# Minibinder mutants against archaeal TATA-box-binding protein

The target is TATA-box-binding protein from Archaea.

Target sequence: MIRVNISITNVSAERFWGAQKPIPPIKINTNLNLVAIEKEKEFLEVPFVLTVNYNPSIAQISLKGKAFVTGTKEEIDEIYHGHKEKKPPPQVIVQSISNVVFVESVLISRTLNIPPPIPLPKIPTRKTSEKKPSRLDYST

Starting binder: GYEVEEMTFDAPGPGRPIYQVVMIIRMSPPEWTPEAIAAFIRQVERDFGDDPNLRRLIARFKALLREREAQ

Backbone model:
């Protein structure tokens, strides 16, 4: 079973809207990007960026960092191989990163006294293998 | 309260991140409220209660909220 450890390395946040003015009706646009999967000797690194934009021009939050993925050699090689074949990262990796960065962004929103970017998204579960066609190849 | 207006999950393509999560939230009134935060904590515990990274963060979050209520 893999383990995911998250390290946030850069935090940038600014409130543009005046402190004494009531905040108008808003849209909060969150965007989490996983940049790559990089293989080290015994673990994977997954750089990420979360941006949270409060429209109209209310505030912005940016969180950057890396996830460190550990597990057995077989698990790590399978994930990296899948990445080289353009498969999406395993759901548990995306969900683990999302959970941490969104909670941190909620904490930052309290500091800036802006609405919290809630809820936490639930990343769809993806099977690493697709269902085989009901018609099997009998040549084997 | 709040409404999730859009949510998308993208697989990789050329010149793009390997995975993207977009969530657009409409919030009215646009405020921090105790009710919104309570609902958030319940959602996190219901959906992600077994995430060890999140457990530590939520425990700290709850402690900060309790400290402010006691003052």
């Amino acid at each position: 079973m893999i383990r995911v450890n998250i390290s946030i390395t850069n935090v940038s946040a600014e409130r543009f809207w005046g402190a004494q003015k009531p905040i108008p009706p808003i849209k909060i646009n969150t965007n989490l990007n996983l940049v790559a999967i990089e293989k080290e000797k015994e673990f994977l690194e997954v750089p990420f960026v979360l941006t949270v934009n409060y429209n109209p021009s209310i505030a912005q939050i940016s969180l950057k960092g890396k996830a460190f993925v550990t597990g057995t050699k077989e698990e790590i090689d399978e994930i990296y191989h899948g990445h080289k074949e353009k498969k999406p990262p395993p759901q548990v990796i995306v969900q683990s990163i999302s959970n941490v960065v969104f909670v941190e962004s909620v904490l930052i929103s309290r500091t800036l006294n802006i609405p919290p970017p809630i809820p936490l998204p639930k990343i769809p579960t993806r099977k690493t293998s697709e269902k085989k066609p009901s018609r099997l190849d009998y040549s084997t | 309260g709040y409404e999730v207006e859009e949510m998308t999950f993208d697989a990789p393509g050329p010149g793009r991140p390997i995975y993207q999560v977009v969530m657009i939230i409409r919030m009215s009134p646009p405020e921090w409220t105790p009710e919104a935060i309570a609902a958030f904590i319940r959602q996190v515990e219901r959906d992600f209660g077994d995430d060890p990274n999140l457990r530590r963060l939520i425990a700290r979050f709850k402690a900060l909220l309790r400290e402010r209520e006691a003052q």

All structures and binding effects described here are computed, and none has been measured.

## 1. Met23Phe

Does Met23Phe, in the binder's second strand, make association with the target less stable?

Yes, association is predicted to become less stable, so the starting binder remains the working design. Both residues hydrogen-bond through their backbone to target Thr30 and lie against target Phe102, Pro119 and Pro121. In the mutant, however, binder Val21 loses target Pro121 and binder Ile25 loses target Ile28. The rigid ring may fit less easily than flexible methionine, disturbing its neighbors.

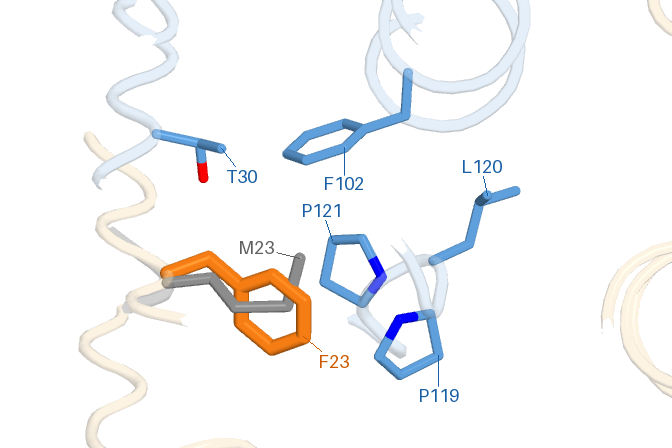
Met23Phe is shown with the old side chain in gray, the new in orange, and target residues including Thr30, Phe102 and Pro121 in blue. Dashes in these pictures mark polar contacts in a single prediction; only those that persist from model to model count as bonds in the text.

## 2. Glu5Asp

What happens to binding with Glu5Asp, in the binder's first strand?

Predicted binding is roughly unchanged, and Glu5 stays. Glutamate forms a salt bridge with target Lys27, which the shorter aspartate hardly reaches. Binder Arg26 also ceases to sit near that lysine, so reduced repulsion may offset the lost attraction.

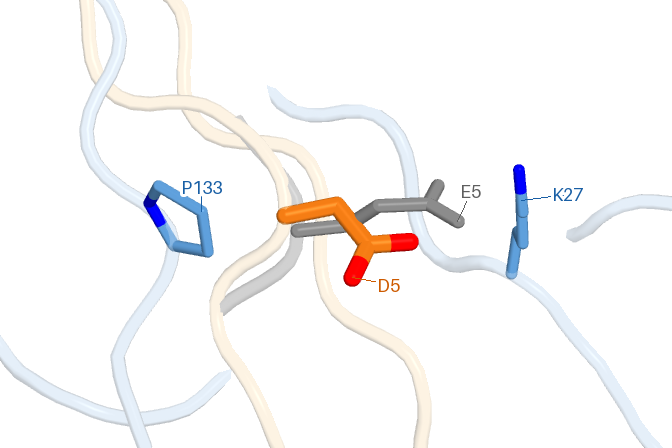
Glu5Asp is shown with target Lys27 and Pro133.

## 3. Ile18Ala

Would leaving Ile18Ala out of the panel mean missing a better binder?

No, it is predicted to bind about the same and is not kept. At this second-strand position, alanine retains the backbone hydrogen bond to target Leu34 and contact with Leu34 and Ala36, but loses Val35, Ile37 and Pro89. Isoleucine's extra reach apparently adds little.

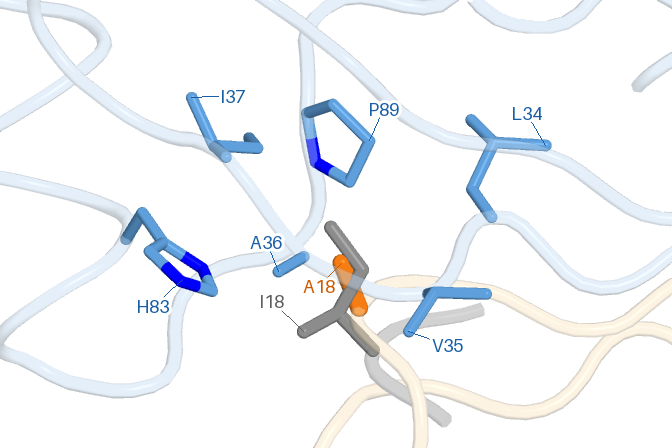
Ile18Ala appears beside target Leu34, Val35, Ala36, Ile37 and Pro89.

## 4. Tyr19Phe

Would Tyr19Phe, in the binder's second strand, tighten or loosen the grip on the target?

Likely neither, according to the prediction, so Tyr19 remains. Phenylalanine keeps the backbone bond to target Leu34 and the same nonpolar partners: Leu34, Pro88, Pro89, Val94 and Ile123. This suggests that the ring makes the useful contacts and the hydroxyl is dispensable.

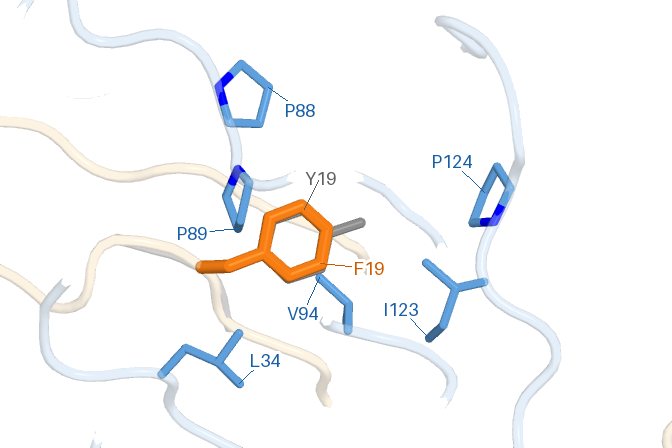
Tyr19Phe is drawn among target Leu34, Pro88, Pro89, Val94 and Ile123.

## 5. Ile24Leu

What is the expected affinity change for the Ile24Leu mutant?

None to speak of is predicted, and the change is set aside. This second-strand isoleucine rests against target Lys27, and leucine also reaches target Asn29. Elsewhere, binder Met27 loses its backbone bond to target Ile26 but gains contact with Ile118. These small adjustments seem to balance.

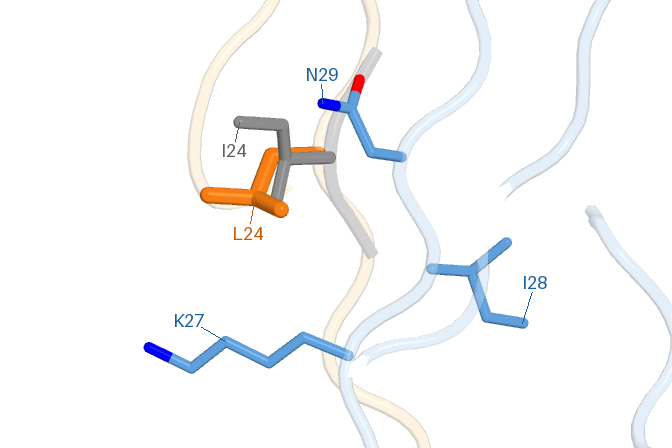
Ile24Leu is shown alongside target Lys27, Ile28 and Asn29.

## 6. Glu31Tyr

Does Glu31Tyr, in the loop after the binder's second strand, make the association less stable?

No, the modelled association becomes more stable, and this mutant becomes the working design. Glutamate only grazes target Pro115 and Pro116. Tyrosine settles against target Ile23 and Pro115 and hydrogen-bonds to the backbone of Pro24. A ring with a polar tip plausibly suits this nonpolar patch better than a charge does. Nearby contacts also rearrange: binder Pro30 leaves target Ile23 and Ile26, while binder Met27 picks up target Ile26 and Ile28.

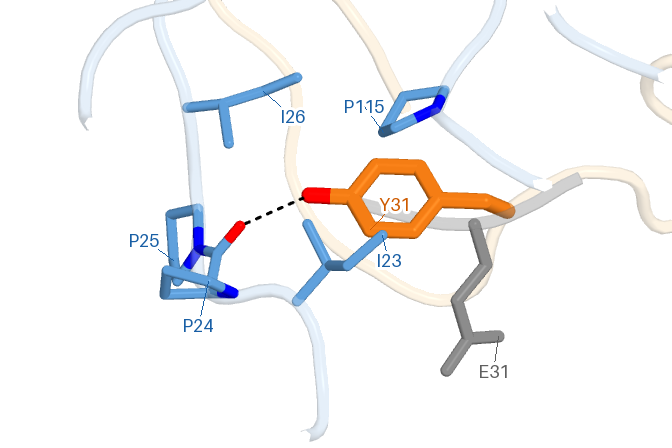
Glu31Tyr appears with target Ile23, Pro24, Ile26 and Pro115.

## 7. Phe9Tyr, Val21Met and Phe61Ile

What happens to binding if Phe9Tyr, Val21Met and Phe61Ile are combined?

Very little, by prediction, and none is carried forward. In the binder's first strand, Tyr9 gains a hydrogen bond to the backbone of target Lys122 but loses Ile123. In its second strand, the longer Met21 additionally reaches target Phe102. In its second helix, Ile61 keeps target Val103 but gives up Val106 and Leu107. Gains and losses may cancel, though the separate effects are unknown.

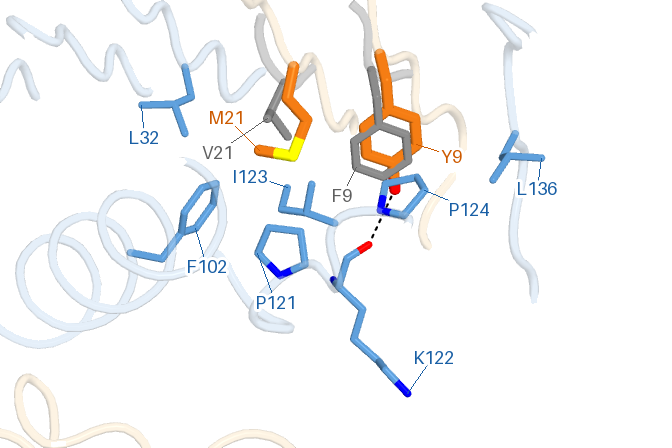
Val21Met and Phe9Tyr are shown with target Leu32, Phe102, Lys122, Ile123 and Pro124.

## 8. Met27Gly

Would dropping Met27Gly mean overlooking a better binder?

No, computed binding is about the same, and Met27 stays. Glycine preserves the second strand's backbone bond to target Ile26 but loses side-chain contact with Ile26, Ile28, Pro116 and Ile118. Other residues may compensate, as binder Tyr2 now meets target Pro116 and binder Tyr31 meets target Ile26.

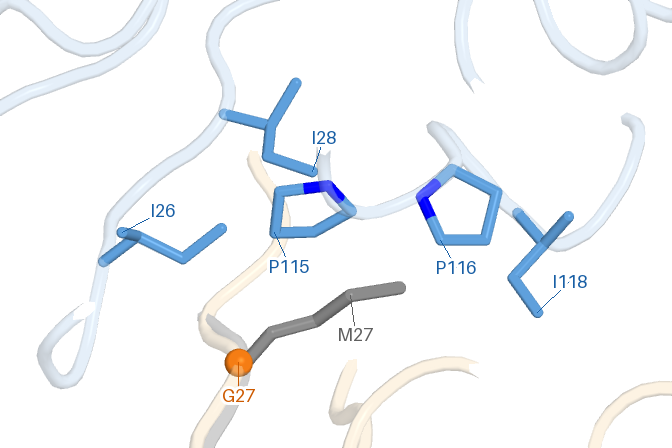
Met27Gly is drawn with target Ile26, Ile28, Pro116 and Ile118.

## 9. Ile25Arg

Would Ile25Arg, in the binder's second strand, tighten or loosen its hold?

Probably neither, as modelled, so Ile25 is retained. Arginine loses side-chain contact with target Ile28 but hydrogen-bonds to Thr30 and the backbones of Pro117, Ile118 and Pro119. Meanwhile, binder Met23 loses a bond to target Thr30 and its contact with Phe102. Those losses, and the cost of taking a charge out of water, may cancel the new bonds.

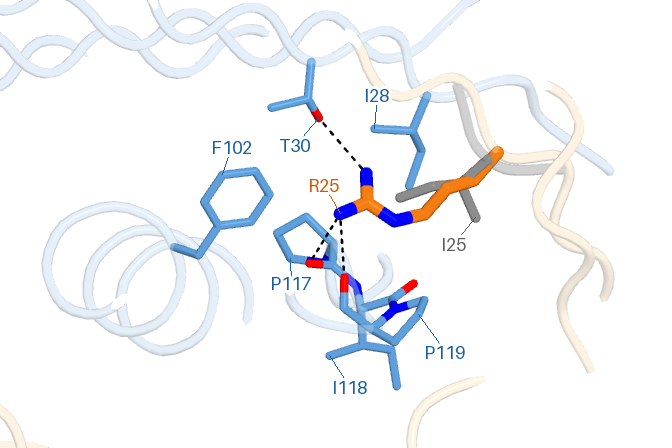
Ile25Arg appears among target Ile28, Thr30, Pro117, Ile118 and Pro119.

## 10. Gly1Val

What affinity change is expected for the Gly1Val mutant?

Essentially none is expected, and Gly1 remains. At the binder's amino terminus, glycine just brushes target Leu136 and Tyr138, and valine finds no lasting partner. The added nonpolar surface seems to have nowhere to settle.

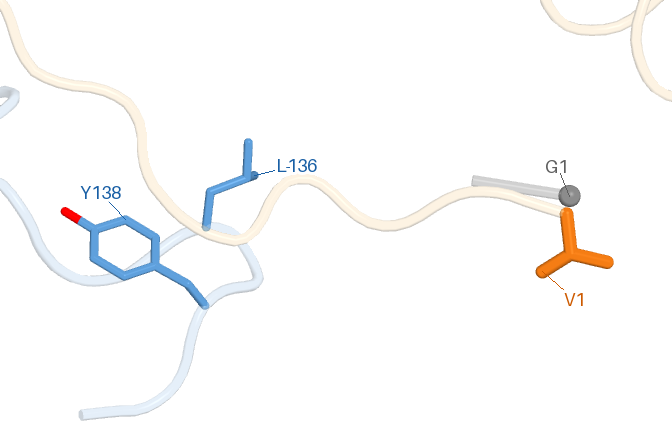
Gly1Val is shown with target Leu136 and Tyr138.

## 11. Asp10Glu

Does Asp10Glu, in the binder's first strand, make the complex less stable?

No, predicted stability is about the same, and the working design is unchanged. Neither acidic side chain holds a steady contact with the target, which may be why length matters little. Binder Pro12 gains contact with target Lys87 and Pro88, without evident benefit.

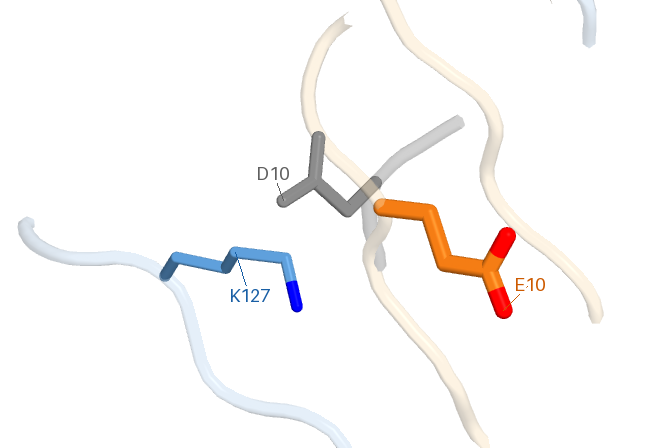
Asp10Glu is drawn with target Lys127.

## 12. Phe61Leu

What happens to binding with Phe61Leu, in the binder's second helix?

Predicted binding improves greatly, and this mutant becomes the working design. Phenylalanine lies against Val103, Val106 and Leu107 on a target helix, and leucine keeps Val103 and Leu107. Its shape may fit between the helices better than the ring, or than isoleucine, which misses Leu107 in mutant 7 but is tested only alongside other changes. Elsewhere, binder Glu3 gains a salt bridge with target Arg135. The contacts alone do not explain so large a gain.

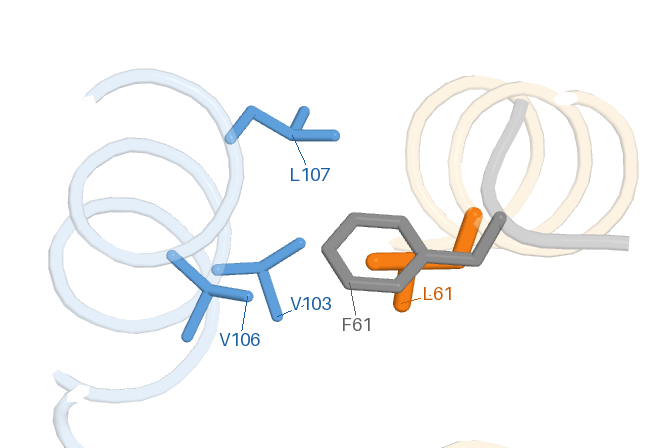
Phe61Leu appears beside target Val103, Val106 and Leu107.

## 13. Tyr19Met, Met23Ser and Asn53Phe

Would omitting the mutant with Tyr19Met, Met23Ser and Asn53Phe mean missing a better binder?

No, predicted binding declines, so it is dropped. On the binder's second strand, Met19 loses target Pro88 and Ile123. Binder Ser23 hydrogen-bonds to target Thr30 but no longer covers Phe102, Pro119 and Pro121. In the second helix, Phe53 trades a bond to the backbone of target Val4 and contact with Ile6 for contact with Ile8. Thinner nonpolar packing along the strand is a plausible cause, but no single change can be blamed.

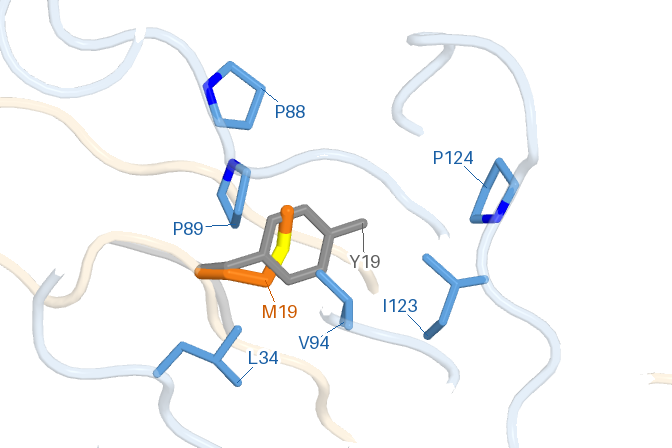
Tyr19Met is shown with target Leu34, Pro88, Pro89, Val94 and Ile123.

## 14. Phe9Arg, Met23Val and Arg46Pro

Would Phe9Arg, Met23Val and Arg46Pro together tighten or loosen the grip?

They are predicted to loosen it greatly, and none is kept. Binder Arg9 loses the ring's contacts with target Lys122, Ile123 and Pro124. Binder Val23 keeps the backbone bonds and target Pro121, but falls short of Phe102 and Pro119. Position 46 has no steady target contact either way, though proline could distort the binder's first helix. The binder also shifts on the target, and any of these changes may contribute.

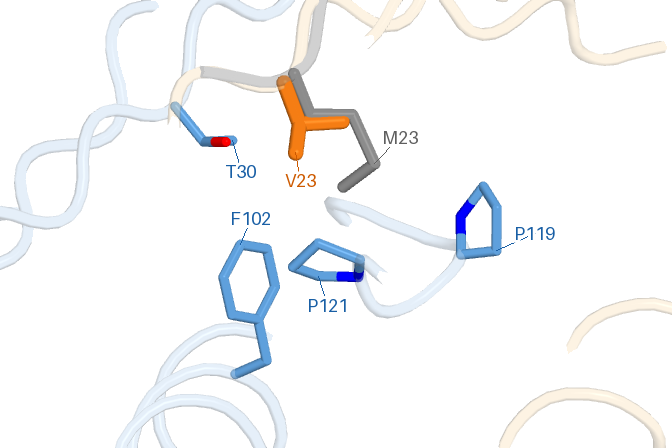
Met23Val is drawn with target Thr30, Phe102, Pro119 and Pro121.

## 15. Ala11Gly, Trp32Met and Arg68Leu

What is the expected affinity change with Ala11Gly, Trp32Met and Arg68Leu?

An increase is predicted, and all three enter the working design. In the binder's second helix, Leu68 removes a positive charge near target Arg110 while scarcely touching it. In the loops, binder Met32 keeps target Ser109, Arg110 and Pro116 but loses Val106 and a bond to the backbone of Ile114. Binder Gly11 largely releases target Pro88 and loses a bond to Lys127, while binder Pro12 gains target Lys86, Lys87 and Pro88. Reduced repulsion and a resettled loop may both help, but neither is isolated.

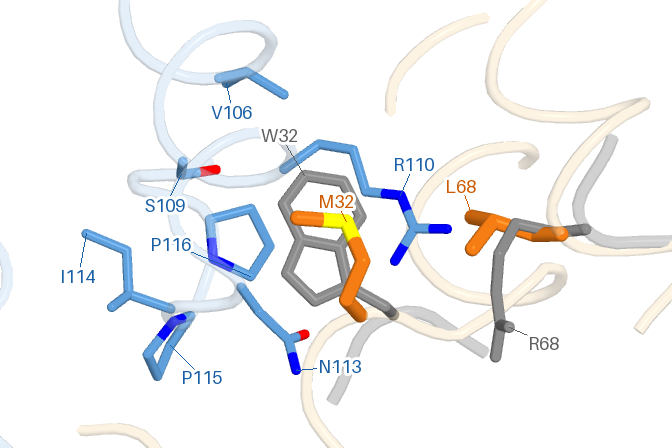
Trp32Met and Arg68Leu appear with target Val106, Ser109, Arg110, Ile114 and Pro116.

## 16. Glu35Asp, Leu54His and Leu64Phe

Do Glu35Asp, Leu54His and Leu64Phe make the association less stable?

Yes, the computed association becomes less stable, so none is adopted. In the binder's second helix, Leu54 sits against target Asn99 and Val103, whereas histidine only skims Val100. Binder Phe48 also loses target Gln95 and Leu120. Binder position 35 makes no steady contact either way, and position 64 stays against target Arg110. A polar ring in a largely nonpolar seam is the likeliest cause, although it is not tested alone.

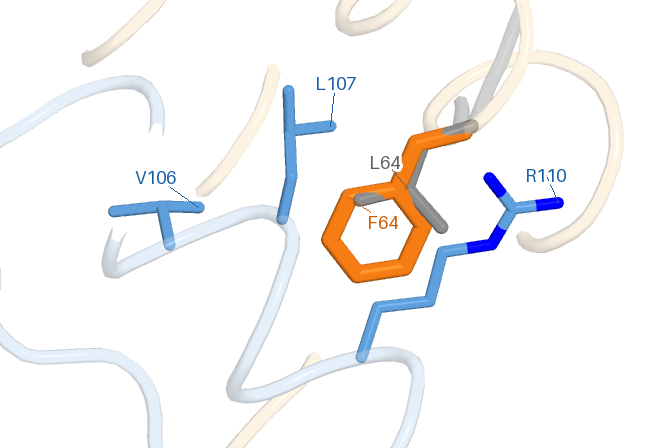
Leu64Phe is shown beside target Val106, Leu107 and Arg110.

## The best design and what the target wants

Mutant 15 is the best overall and is predicted to bind far better than the starting binder. It carries Ala11Gly, Glu31Tyr, Trp32Met, Phe61Leu and Arg68Leu.

Final sequence: GYEVEEMTFDGPGPGRPIYQVVMIIRMSPPYMTPEAIAAFIRQVERDFGDDPNLRRLIARLKALLRELEAQ

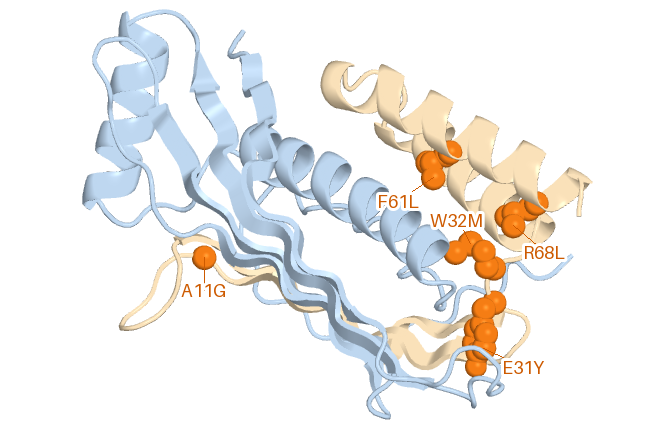
The whole final complex shows the target in pale blue and the binder in pale orange, with side chains that differ from the start as orange spheres.

The predictions favor a binder strand that pairs with the target's Ile26 to Leu34 strand through the backbones of positions 18, 19, 21, 23, 25 and 27. Flexible, nonpolar methionine is the preferred residue tried at 23. Aromatic rings at 9 and 19 appear worth keeping, although they are removed only in combined mutants. Positions 5, 18, 24, 25 and 27 tolerate the replacements tried.

Against the target helix bearing Val103 and Leu107, the predictions favor a nonpolar binder face that includes Phe40, Phe48, Leu54, Leu57 and, most clearly, leucine at 61. They also favor tyrosine at binder position 31, beside target Ile23 and Pro115. Binder Gly11, Met32 and Leu68 are supported as a group.

The predictions argue against phenylalanine at binder position 23. With less certainty, they also argue against short side chains there, arginine at 9, proline within the first helix, histidine at 54 and a positive charge close to target Arg110.